Edits to a nanobody modelled against Aeromonas FliT

The starting design was a 115-residue nanobody that sat against a largely helical face of its target, the flagellar protein FliT from Aeromonas, using all three CDR loops and part of its framework.

Target sequence: MATLALASLQQALTENYEQIESLLASKSYDIALVSMDYRQSLIERLLLLVENDPTLKQDAILLATVLSRQEESMKKVASDHHQVIFKKLSSIGLASKAKQIYSVNSKEF

Starting design: QVQLQESGGGLVQPGGSLRLSCAASGSDFPPKLMGWYRQPPGKQREWVATITRDLNAGYADSVKGRFAISRDNAKNTVYLQMNDLKPEDTAVYYCNAIYNREKSWGQGTQVTVSS

In silico complex, binder last:
Amino acid sequence: MATLALASLQQALTENYEQIESLLASKSYDIALVSMDYRQSLIERLLLLVENDPTLKQDAILLATVLSRQEESMKKVASDHHQVIFKKLSSIGLASKAKQIYSVNSKEF
Amino acid sequence: QVQLQESGGGLVQPGGSLRLSCAASGSDFPPKLMGWYRQPPGKQREWVATITRDLNAGYADSVKGRFAISRDNAKNTVYLQMNDLKPEDTAVYYCNAIYNREKSWGQGTQVTVSS
Repeated sequence: MATLALASLQQALTENYEQIESLLASKSYDIALVSMDYRQSLIERLLLLVENDPTLKQDAILLATVLSRQEESMKKVASDHHQVIFKKLSSIGLASKAKQIYSVNSKEF
Repeated sequence: QVQLQESGGGLVQPGGSLRLSCAASGSDFPPKLMGWYRQPPGKQREWVATITRDLNAGYADSVKGRFAISRDNAKNTVYLQMNDLKPEDTAVYYCNAIYNREKSWGQGTQVTVSS
């Protein structure tokens, strides 16, 4: 059982979210982009953790709901100030993770 | 794996100043981000300031204008100059760095602002 590992990832993701929102609000976009690369690595670790321990699946689904709300909030802050940066955030975040994990085919149409 | 060592914490009166330092070792190239978080008593850890390898700095609203982050890439060291300290700045301050998409943490240094 890796409940402590999941709790550690959840704390890291929460701290990451709070940092990114503050950076976006202050227009510190270059810093925010690097912090988003780190967020992508945390999400990759979460997926591996659940893959290696399926008993965490229900807890991970609950966490995924929280992460989705965080990402919507970050997009709102970015879109209020910079549409170009919003496009970069969307392409670097979950879409980049999907390319990395599930192959490029999911993005071809 | 990057190892981080903080120094410079202590006890200071309100309105005082402190300068924190954090040396990084174990990286062949300066980390992309270095920065500071803090954990006030009984609260969750919160972000304070971050600086890129290219010296672009960002701050939490609660410290903006009072704290200044800087770094020396040749020494792999990040600094936090803390001015006009307030009792709410009391916390354990943690250095962090992002290198190769991983975050490393120091052991923390205590800052206490009390009259």

All structures and changes in binding were predicted by computation, and none was checked experimentally. Residues are numbered sequentially along each chain, not by an antibody scheme.

In the binder's framework, Arg45 formed a salt bridge with target Glu15, and Trp47 lay across target Gln19, Ser22 and Leu23. CDR1 rested on target Val34, CDR2 met target Gln19 and Ile31, and CDR3 reached target Tyr38, Ser41, Glu44 and Arg45.

Round 1. The binder received glycine in place of Asn56, threonine in place of Ala57 and glycine in place of Ile98. The first two, in CDR2, had grazed the target around Ile31, while Ile98 in CDR3 had rested on target Tyr38. Predicted binding was greatly reduced, and no reliable pose emerged. Glycine has no side chain, so lost packing against Tyr38 may have contributed.

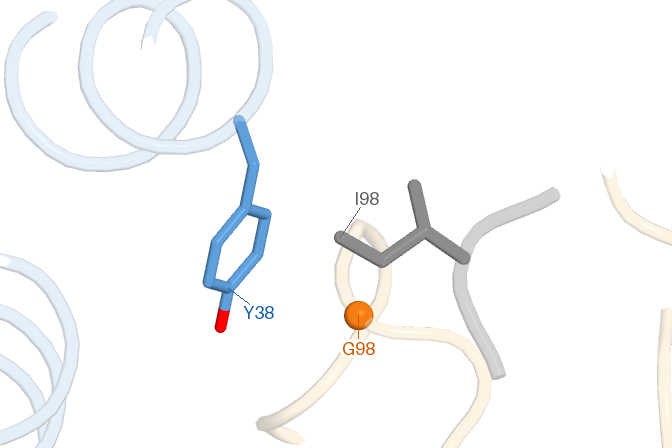
Glycine in place of Ile98, overlaid on the earlier pose near target Tyr38, with old side chains gray, new ones orange and target residues blue. These views use one predicted model apiece and draw its polar contacts as dashes; the discussion ignores those that don't recur across predictions.

Round 2. The edits were tyrosine in place of Leu33, asparagine in place of Arg101 and glutamine in place of Lys103. Leu33 in CDR1 had touched target Val34. In CDR3, Lys103 had lain against target Tyr38, and Arg101 had made a salt bridge with target Glu44 and backbone hydrogen bonds with target Ser41 and Arg45. The modelled interface deteriorated sharply, leaving the binder's placement uncertain. Short, neutral asparagine cannot supply that salt bridge, which was one plausible cause.

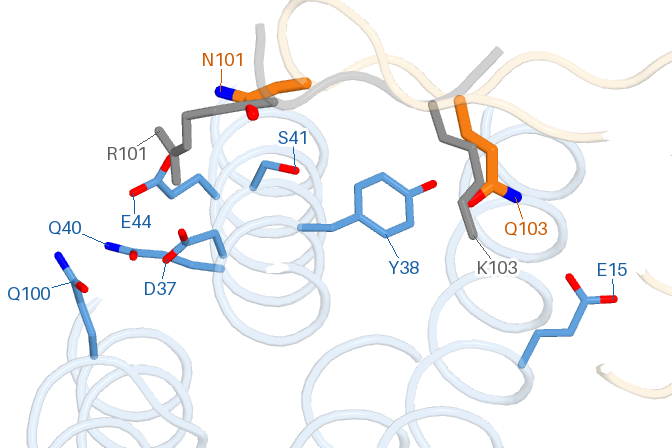
Asparagine in place of Arg101 and glutamine in place of Lys103, with target Tyr38, Ser41 and Glu44.

Round 3. Isoleucine went in place of Thr50, leucine in place of Ala57 and tryptophan in place of Glu102. Thr50 in CDR2 had hydrogen-bonded to target Gln19 and touched target Ile31. Ala57 had skimmed target Ser28 and Ile31, and Glu102 in CDR3 target Tyr38 and Arg45. Computed binding went down steeply, with no dependable pose. Isoleucine lacks threonine's hydroxyl, and the other two edits may have crowded the interface edge.

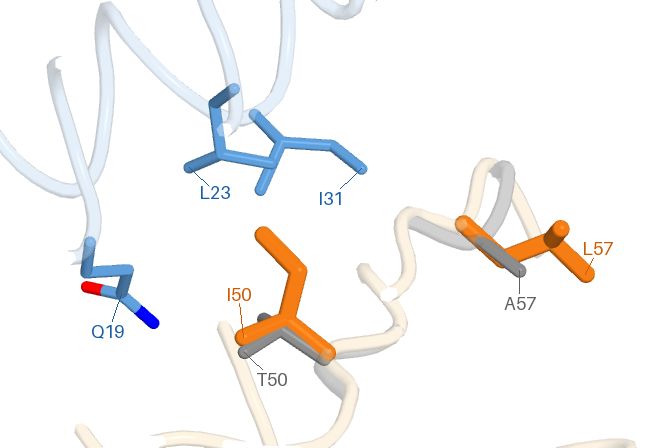
Isoleucine in place of Thr50 and leucine in place of Ala57, overlaid near target Gln19, Leu23 and Ile31.

Round 4. This variant carried arginine in place of Lys32, isoleucine in place of Leu33, tyrosine in place of Ala57 and glycine in place of Arg101. The CDR1 pair had covered target Val34, Ala57 had brushed target Ile31, and Arg101 had paired with target Glu44. It was expected to be a far weaker binder and could not be placed reliably. Removal of the Arg101 side chain was a likely factor, though not an isolated one.

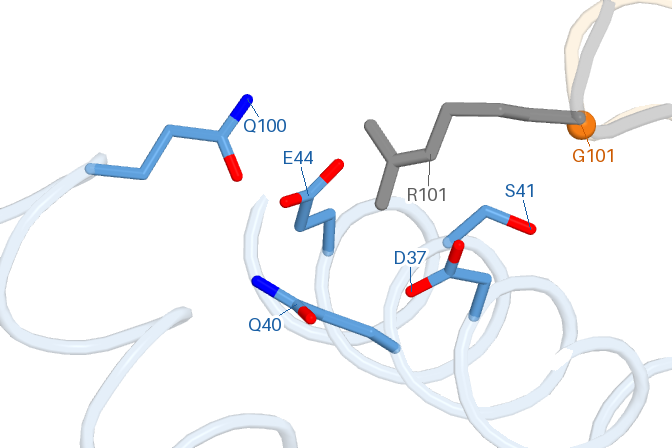
Glycine in place of Arg101, overlaid near target Ser41 and Glu44.

Round 5. Glutamine was put in place of Lys32, threonine in place of Leu33 and histidine in place of Arg101. The first two had contacted target Val34, and the third target Ser41, Glu44 and Arg45. The result was far inferior by the score, with an uncertain pose. Threonine offers valine less nonpolar surface, and histidine probably lacked the reach and charge to pair with Glu44.

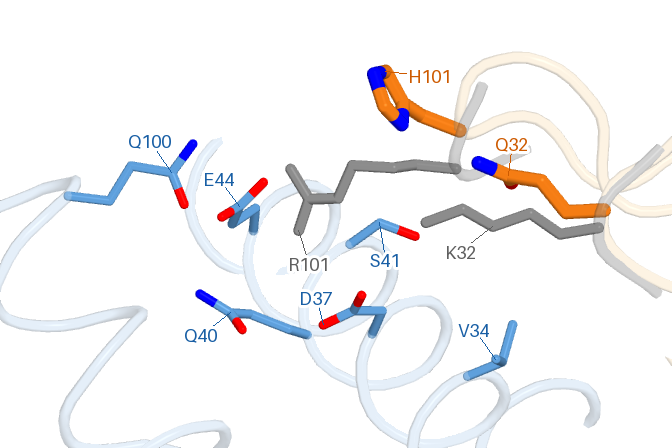
Histidine in place of Arg101 and glutamine in place of Lys32, overlaid near target Val34, Ser41 and Glu44.

Round 6. The binder took arginine in place of Lys32, tyrosine in place of Leu33 and proline in place of Glu102. The CDR1 residues had leaned on target Val34, while Glu102 had only grazed target Tyr38 and Arg45. Predicted binding fell greatly, and no convincing pose was found even with Arg101 retained. Extra bulk beside Val34, or proline's restriction of the CDR3 backbone, could have been responsible.

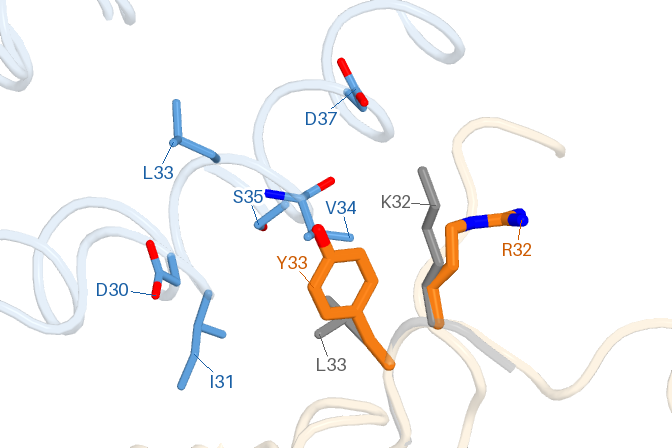
Tyrosine in place of Leu33 and arginine in place of Lys32, overlaid near target Ile31, Val34 and Ser35.

Round 7. The edits were phenylalanine in place of Leu33, tryptophan in place of Tyr59 and asparagine in place of Arg101. Leu33 and Arg101 had engaged target Val34 and Glu44, and Tyr59 in CDR2 had just reached target Ser22. The modelled interface deteriorated severely. Without a reliable pose the cause was unclear, although round 2 had likewise combined an aromatic residue 33 with Asn101.

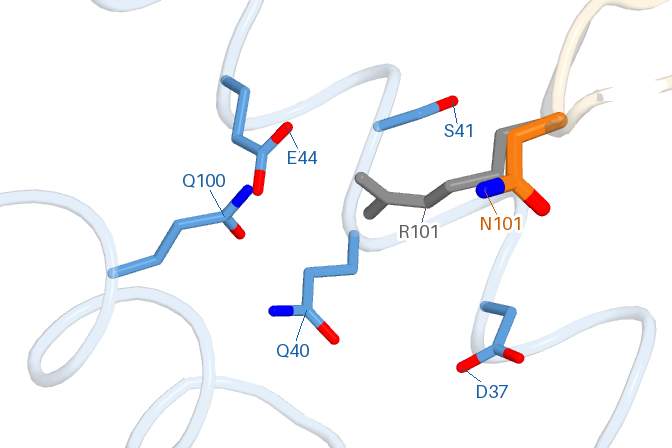
Asparagine in place of Arg101, overlaid near target Gln40, Ser41 and Glu44.

Round 8. Alanine went in place of Lys32, alanine in place of Gly58 and methionine in place of Lys103. The lysines had lain against target Val34 and Tyr38, respectively, and Gly58 in CDR2 had skimmed target Leu23, Ser28 and Ile31. Predicted binding was improved, and this variant replaced the starting design as the running best. Met103 kept the Tyr38 contact, Ala58 remained marginal and Ala32 only grazed Val34. Binder Leu33 gained packing against target Ile31, while Arg101 lost its backbone hydrogen bond to target Arg45. Shedding two charges beside nonpolar target side chains may have helped, but no single edit could be credited.

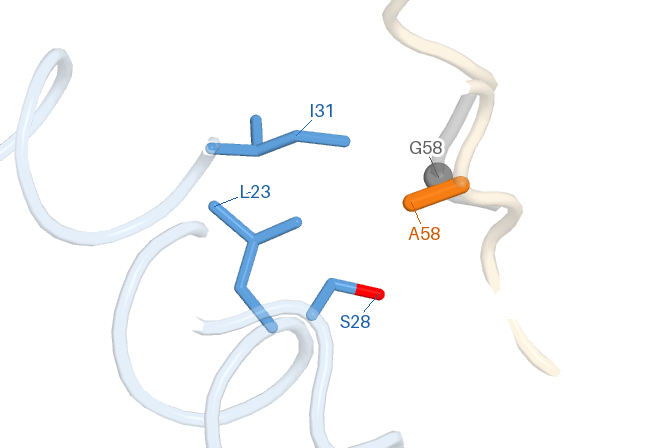
Alanine in place of Gly58, with target Leu23, Ser28 and Ile31.

Round 9. The running best received threonine in place of Asp28, methionine in place of Leu33 and serine in place of Asn56. Asp28 in CDR1 had made no lasting contact, Leu33 had covered target Ile31 and Val34, and Asn56 had brushed Ile31. Computed binding went down. Met33 lay on target Val34 and Ser35, Ser56 settled against Ile31, and Thr28 stayed clear. Binder Thr50 lost its hydrogen bond to target Gln19, which may explain the decline.

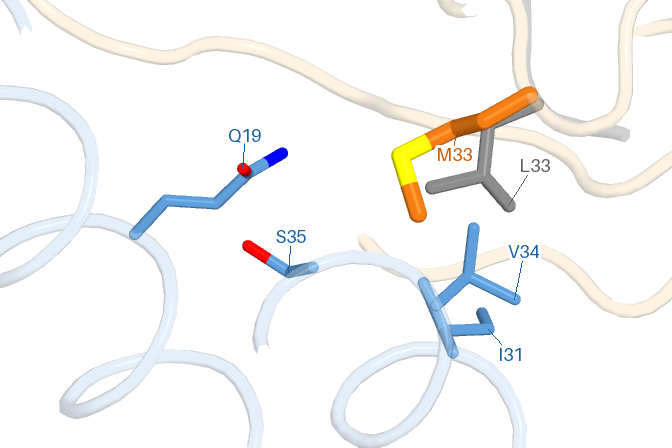
Methionine in place of Leu33, with target Gln19, Ile31, Val34 and Ser35.

Round 10. This variant had leucine in place of Ala58, methionine in place of Arg101, tyrosine in place of Glu102 and leucine in place of Met103. In the running best, Arg101 and Glu102 formed salt bridges with target Glu44 and Arg45, Met103 touched target Tyr38, and Ala58 lay near target Leu23. The variant was far inferior by the score and had no settled pose. Neutralizing both salt-bridging residues probably suited this charged patch poorly.

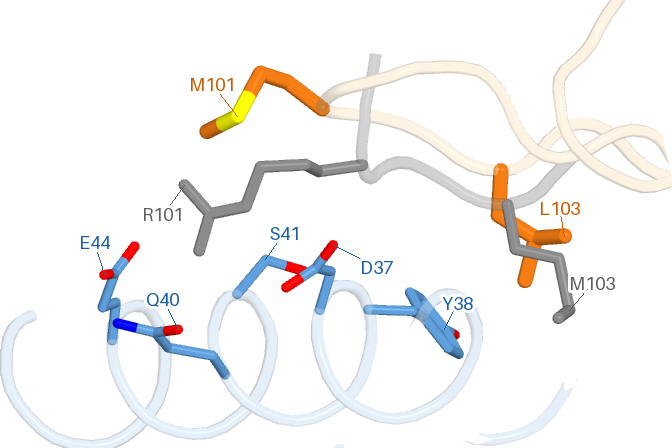
Methionine in place of Arg101 and leucine in place of Met103, overlaid near target Tyr38, Ser41 and Glu44.

Round 11. Tryptophan was put in place of Leu33, serine in place of Thr50, tyrosine in place of Arg101 and glutamine in place of Glu102. Leu33 and Thr50 had shared target Ile31, Thr50 had bonded to target Gln19, and the CDR3 pair had bridged to target Glu44 and Arg45. A much weaker binder was expected, and its position was unresolved. Loss of the two complementary charges again offered a possible explanation.

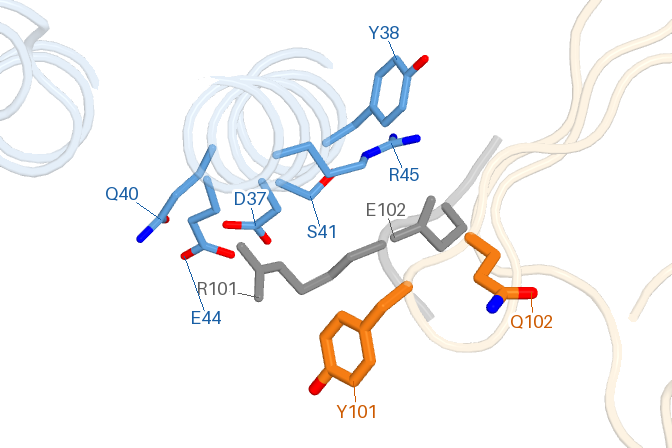
Tyrosine in place of Arg101 and glutamine in place of Glu102, overlaid near target Ser41, Glu44 and Arg45.

Round 12. The edits were tryptophan in place of Leu33, serine in place of Thr52, glycine in place of Ala58 and leucine in place of Ile98. Leu33 and CDR2's Thr52 had pressed on target Ile31, Ala58 had grazed it, and Ile98 had met target Tyr38. Predicted binding was reduced, and the binder adopted a different pose. Trp33 hydrogen-bonded to target Gln19 and spread over target Leu23, Ile31, Val34 and Ser35. Leu98 moved to target Ser22 and Leu23, Ser52 lost contact, and Gly58 skimmed Val34. The large indole may have fitted only by displacing the binder.

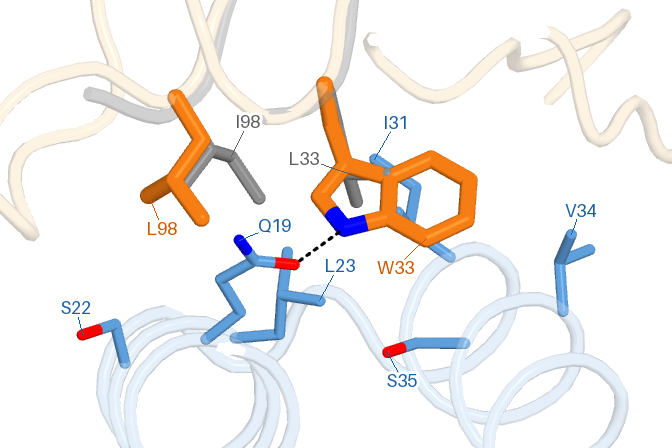
Tryptophan in place of Leu33 and leucine in place of Ile98, with the old binder overlaid on the new pose near target Gln19, Leu23 and Val34.

Round 13. The binder took glutamine in place of Asn56, lysine in place of Ile98 and leucine in place of Arg101. Asn56 had lightly touched target Ile31, while the others had engaged target Tyr38 and Glu44. Computed binding dropped sharply, with no trustworthy pose. Adding a charge at a packing position while removing one from a salt bridge was probably unfavorable.

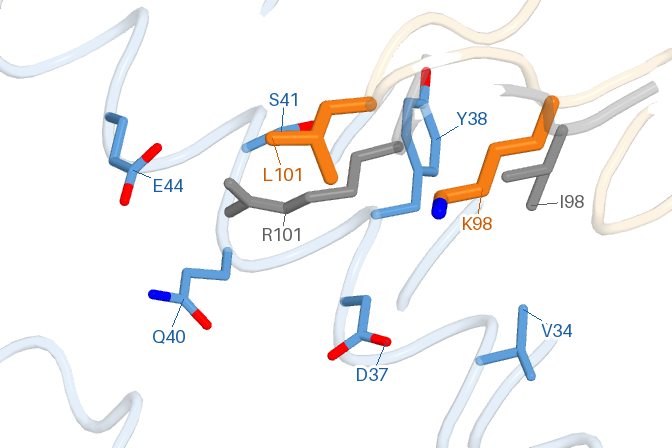
Leucine in place of Arg101 and lysine in place of Ile98, with target Tyr38, Ser41 and Glu44.

Round 14. Serine went in place of Ala58, and tryptophan in place of both Glu102 and Met103. Ala58 had bordered target Leu23, Glu102 had paired with target Arg45, and Met103 had rested on target Tyr38. The modelled interface deteriorated greatly, and the placement was uncertain. Adjacent indoles may have crowded Tyr38, besides costing a salt bridge.

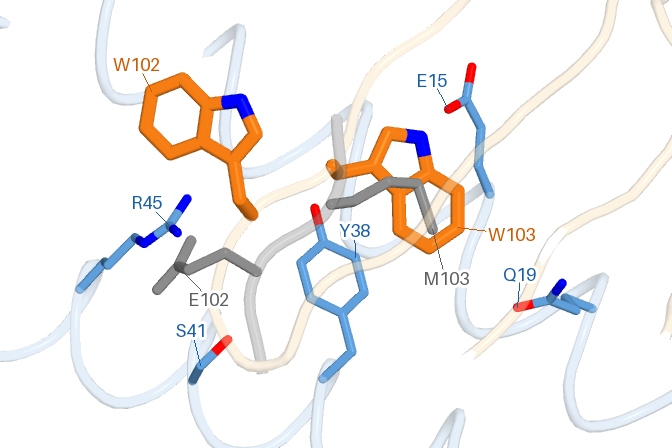
Tryptophan in place of both Met103 and Glu102, with target Tyr38, Ser41 and Arg45.

Round 15. This variant carried isoleucine in place of Leu33, valine in place of Asn56 and lysine in place of Arg101. Leu33 had covered target Ile31 and Val34, Asn56 had brushed Ile31, and Arg101 had held target Ser41 and Glu44. Predicted binding was greatly reduced, with no reliable pose. Lysine kept the positive charge, so arginine's shape may have mattered, or the two β-branched replacements may have fitted poorly.

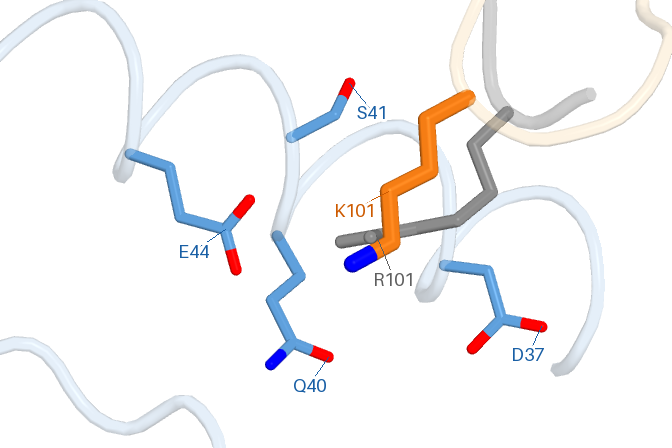
Lysine in place of Arg101, overlaid near target Ser41 and Glu44.

Round 16. The edits were methionine in place of Leu33, isoleucine in place of Thr52 and glycine in place of Leu55. Leu33 had touched target Ile31 and Val34, Thr52 only Ile31, and Leu55 in CDR2 nothing consistently. Computed binding went up, and all three edits entered the running best. Ile52 spanned target Asp30, Ile31 and Val34, and Met33 met target Val34 and Ser35. Binder Asn56 gained a hydrogen bond to Asp30 and packing against Ile31, although Thr50 left Ile31 and binder Asp54 approached the like-charged Asp30. Since Met33 had also appeared in round 9, the broader nonpolar contact of Ile52 was an attractive but unproven explanation.

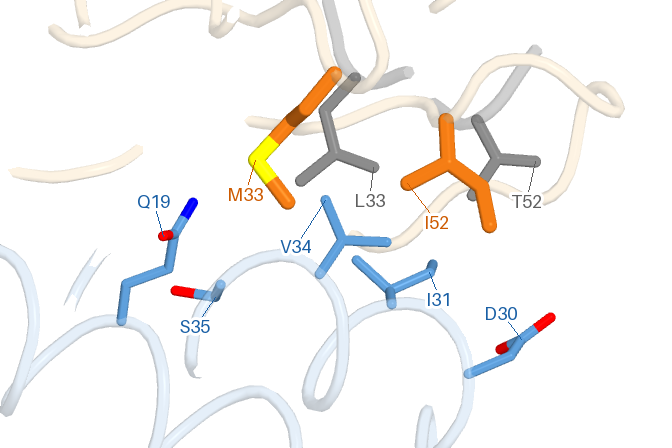
Methionine in place of Leu33 and isoleucine in place of Thr52, with target Asp30, Ile31, Val34 and Ser35.

Round 17. The binder received glutamate in place of Phe29, serine in place of both Asp54 and Asn56, and leucine in place of Ile98. Phe29 in CDR1 had lacked a stable contact, Asp54 had sat near target Asp30, Asn56 had bonded to it, and Ile98 had touched target Tyr38. The modelled interface improved, making this the running best. Ser56 preserved the hydrogen bond and the packing against target Ile31, Leu98 stayed on Tyr38, and Glu29 remained unengaged. Ser54 only grazed Asp30, and binder Met33 lost its contact with target Ser35. Relief of repulsion between the aspartates plausibly contributed.

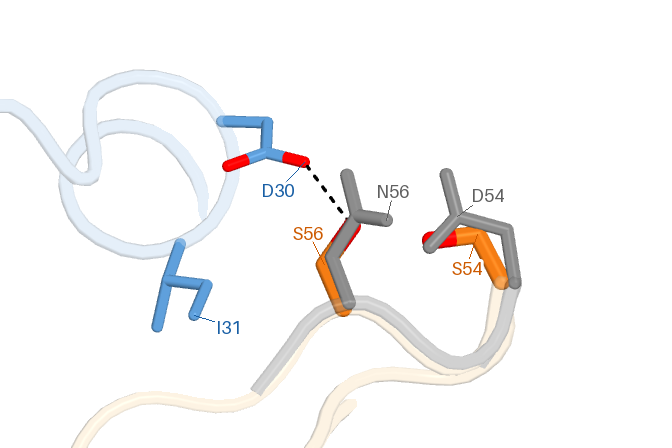
Serine in place of both Asn56 and Asp54, with target Asp30 and Ile31.

Round 18. Tyrosine was put in place of both Met33 and Ile52, and methionine in place of Ala58. Met33 and Ile52 had shared target Val34, Ile52 had also covered target Asp30 and Ile31, and Ala58 had skimmed Ile31 and its surroundings. The variant was far inferior by the score and could not be positioned with confidence. Three larger side chains probably overfilled this region.

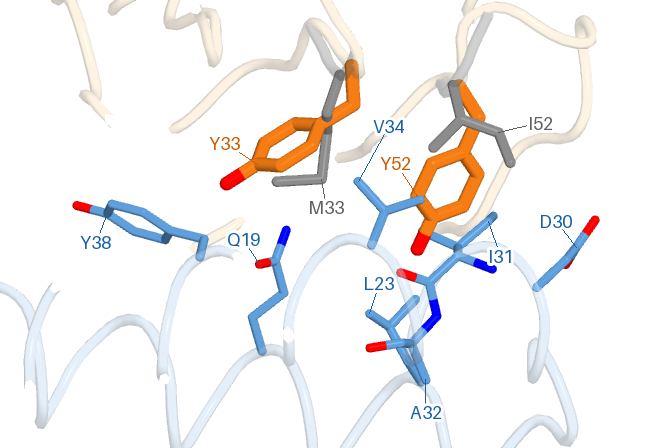
Tyrosine in place of both Ile52 and Met33, overlaid near target Asp30, Ile31 and Val34.

The best design overall came from round 17 and combined the edits of rounds 8, 16 and 17. Its interface was modelled with confidence, and its predicted binding was greatly improved over the start.

Final design: QVQLQESGGGLVQPGGSLRLSCAASGSDEPPAMMGWYRQPPGKQREWVATIIRSGSAAYADSVKGRFAISRDNAKNTVYLQMNDLKPEDTAVYYCNALYNREMSWGQGTQVTVSS

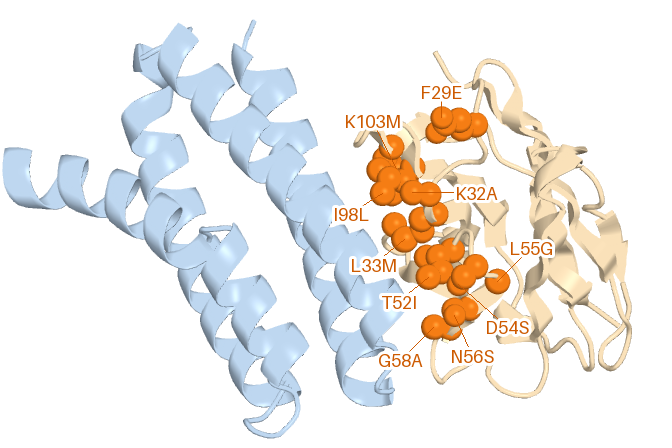
The whole final complex, with the target pale blue, the binder pale orange and side chains that differ from the start as orange spheres.

On this face of FliT, the predictions favored medium-sized nonpolar side chains at the center: binder Met33 and Ile52 around target Ile31 and Val34, and binder Leu98 and Met103 against target Tyr38. Around them they favored small hydrogen-bonding residues, Thr50 for target Gln19 and Ser56 for target Asp30, with a neutral residue at binder position 54. Every improved design kept Glu102 and Arg101, and in the final model Arg101 paired with target Glu44 and made backbone hydrogen bonds with target Ser41 and Arg45. The unedited framework completed the interface, with binder Tyr37 and Arg45 on target Glu15, and Trp47 across target Gln19, Ser22 and Leu23.

The predictions disfavored variants that replaced binder Arg101, Glu102 or Thr50, or that carried an aromatic residue at 33 or 52, a large one at 58, or glycine or lysine at 98. Because every round combined several edits, these preferences were inferred from combinations and were not established for any position alone.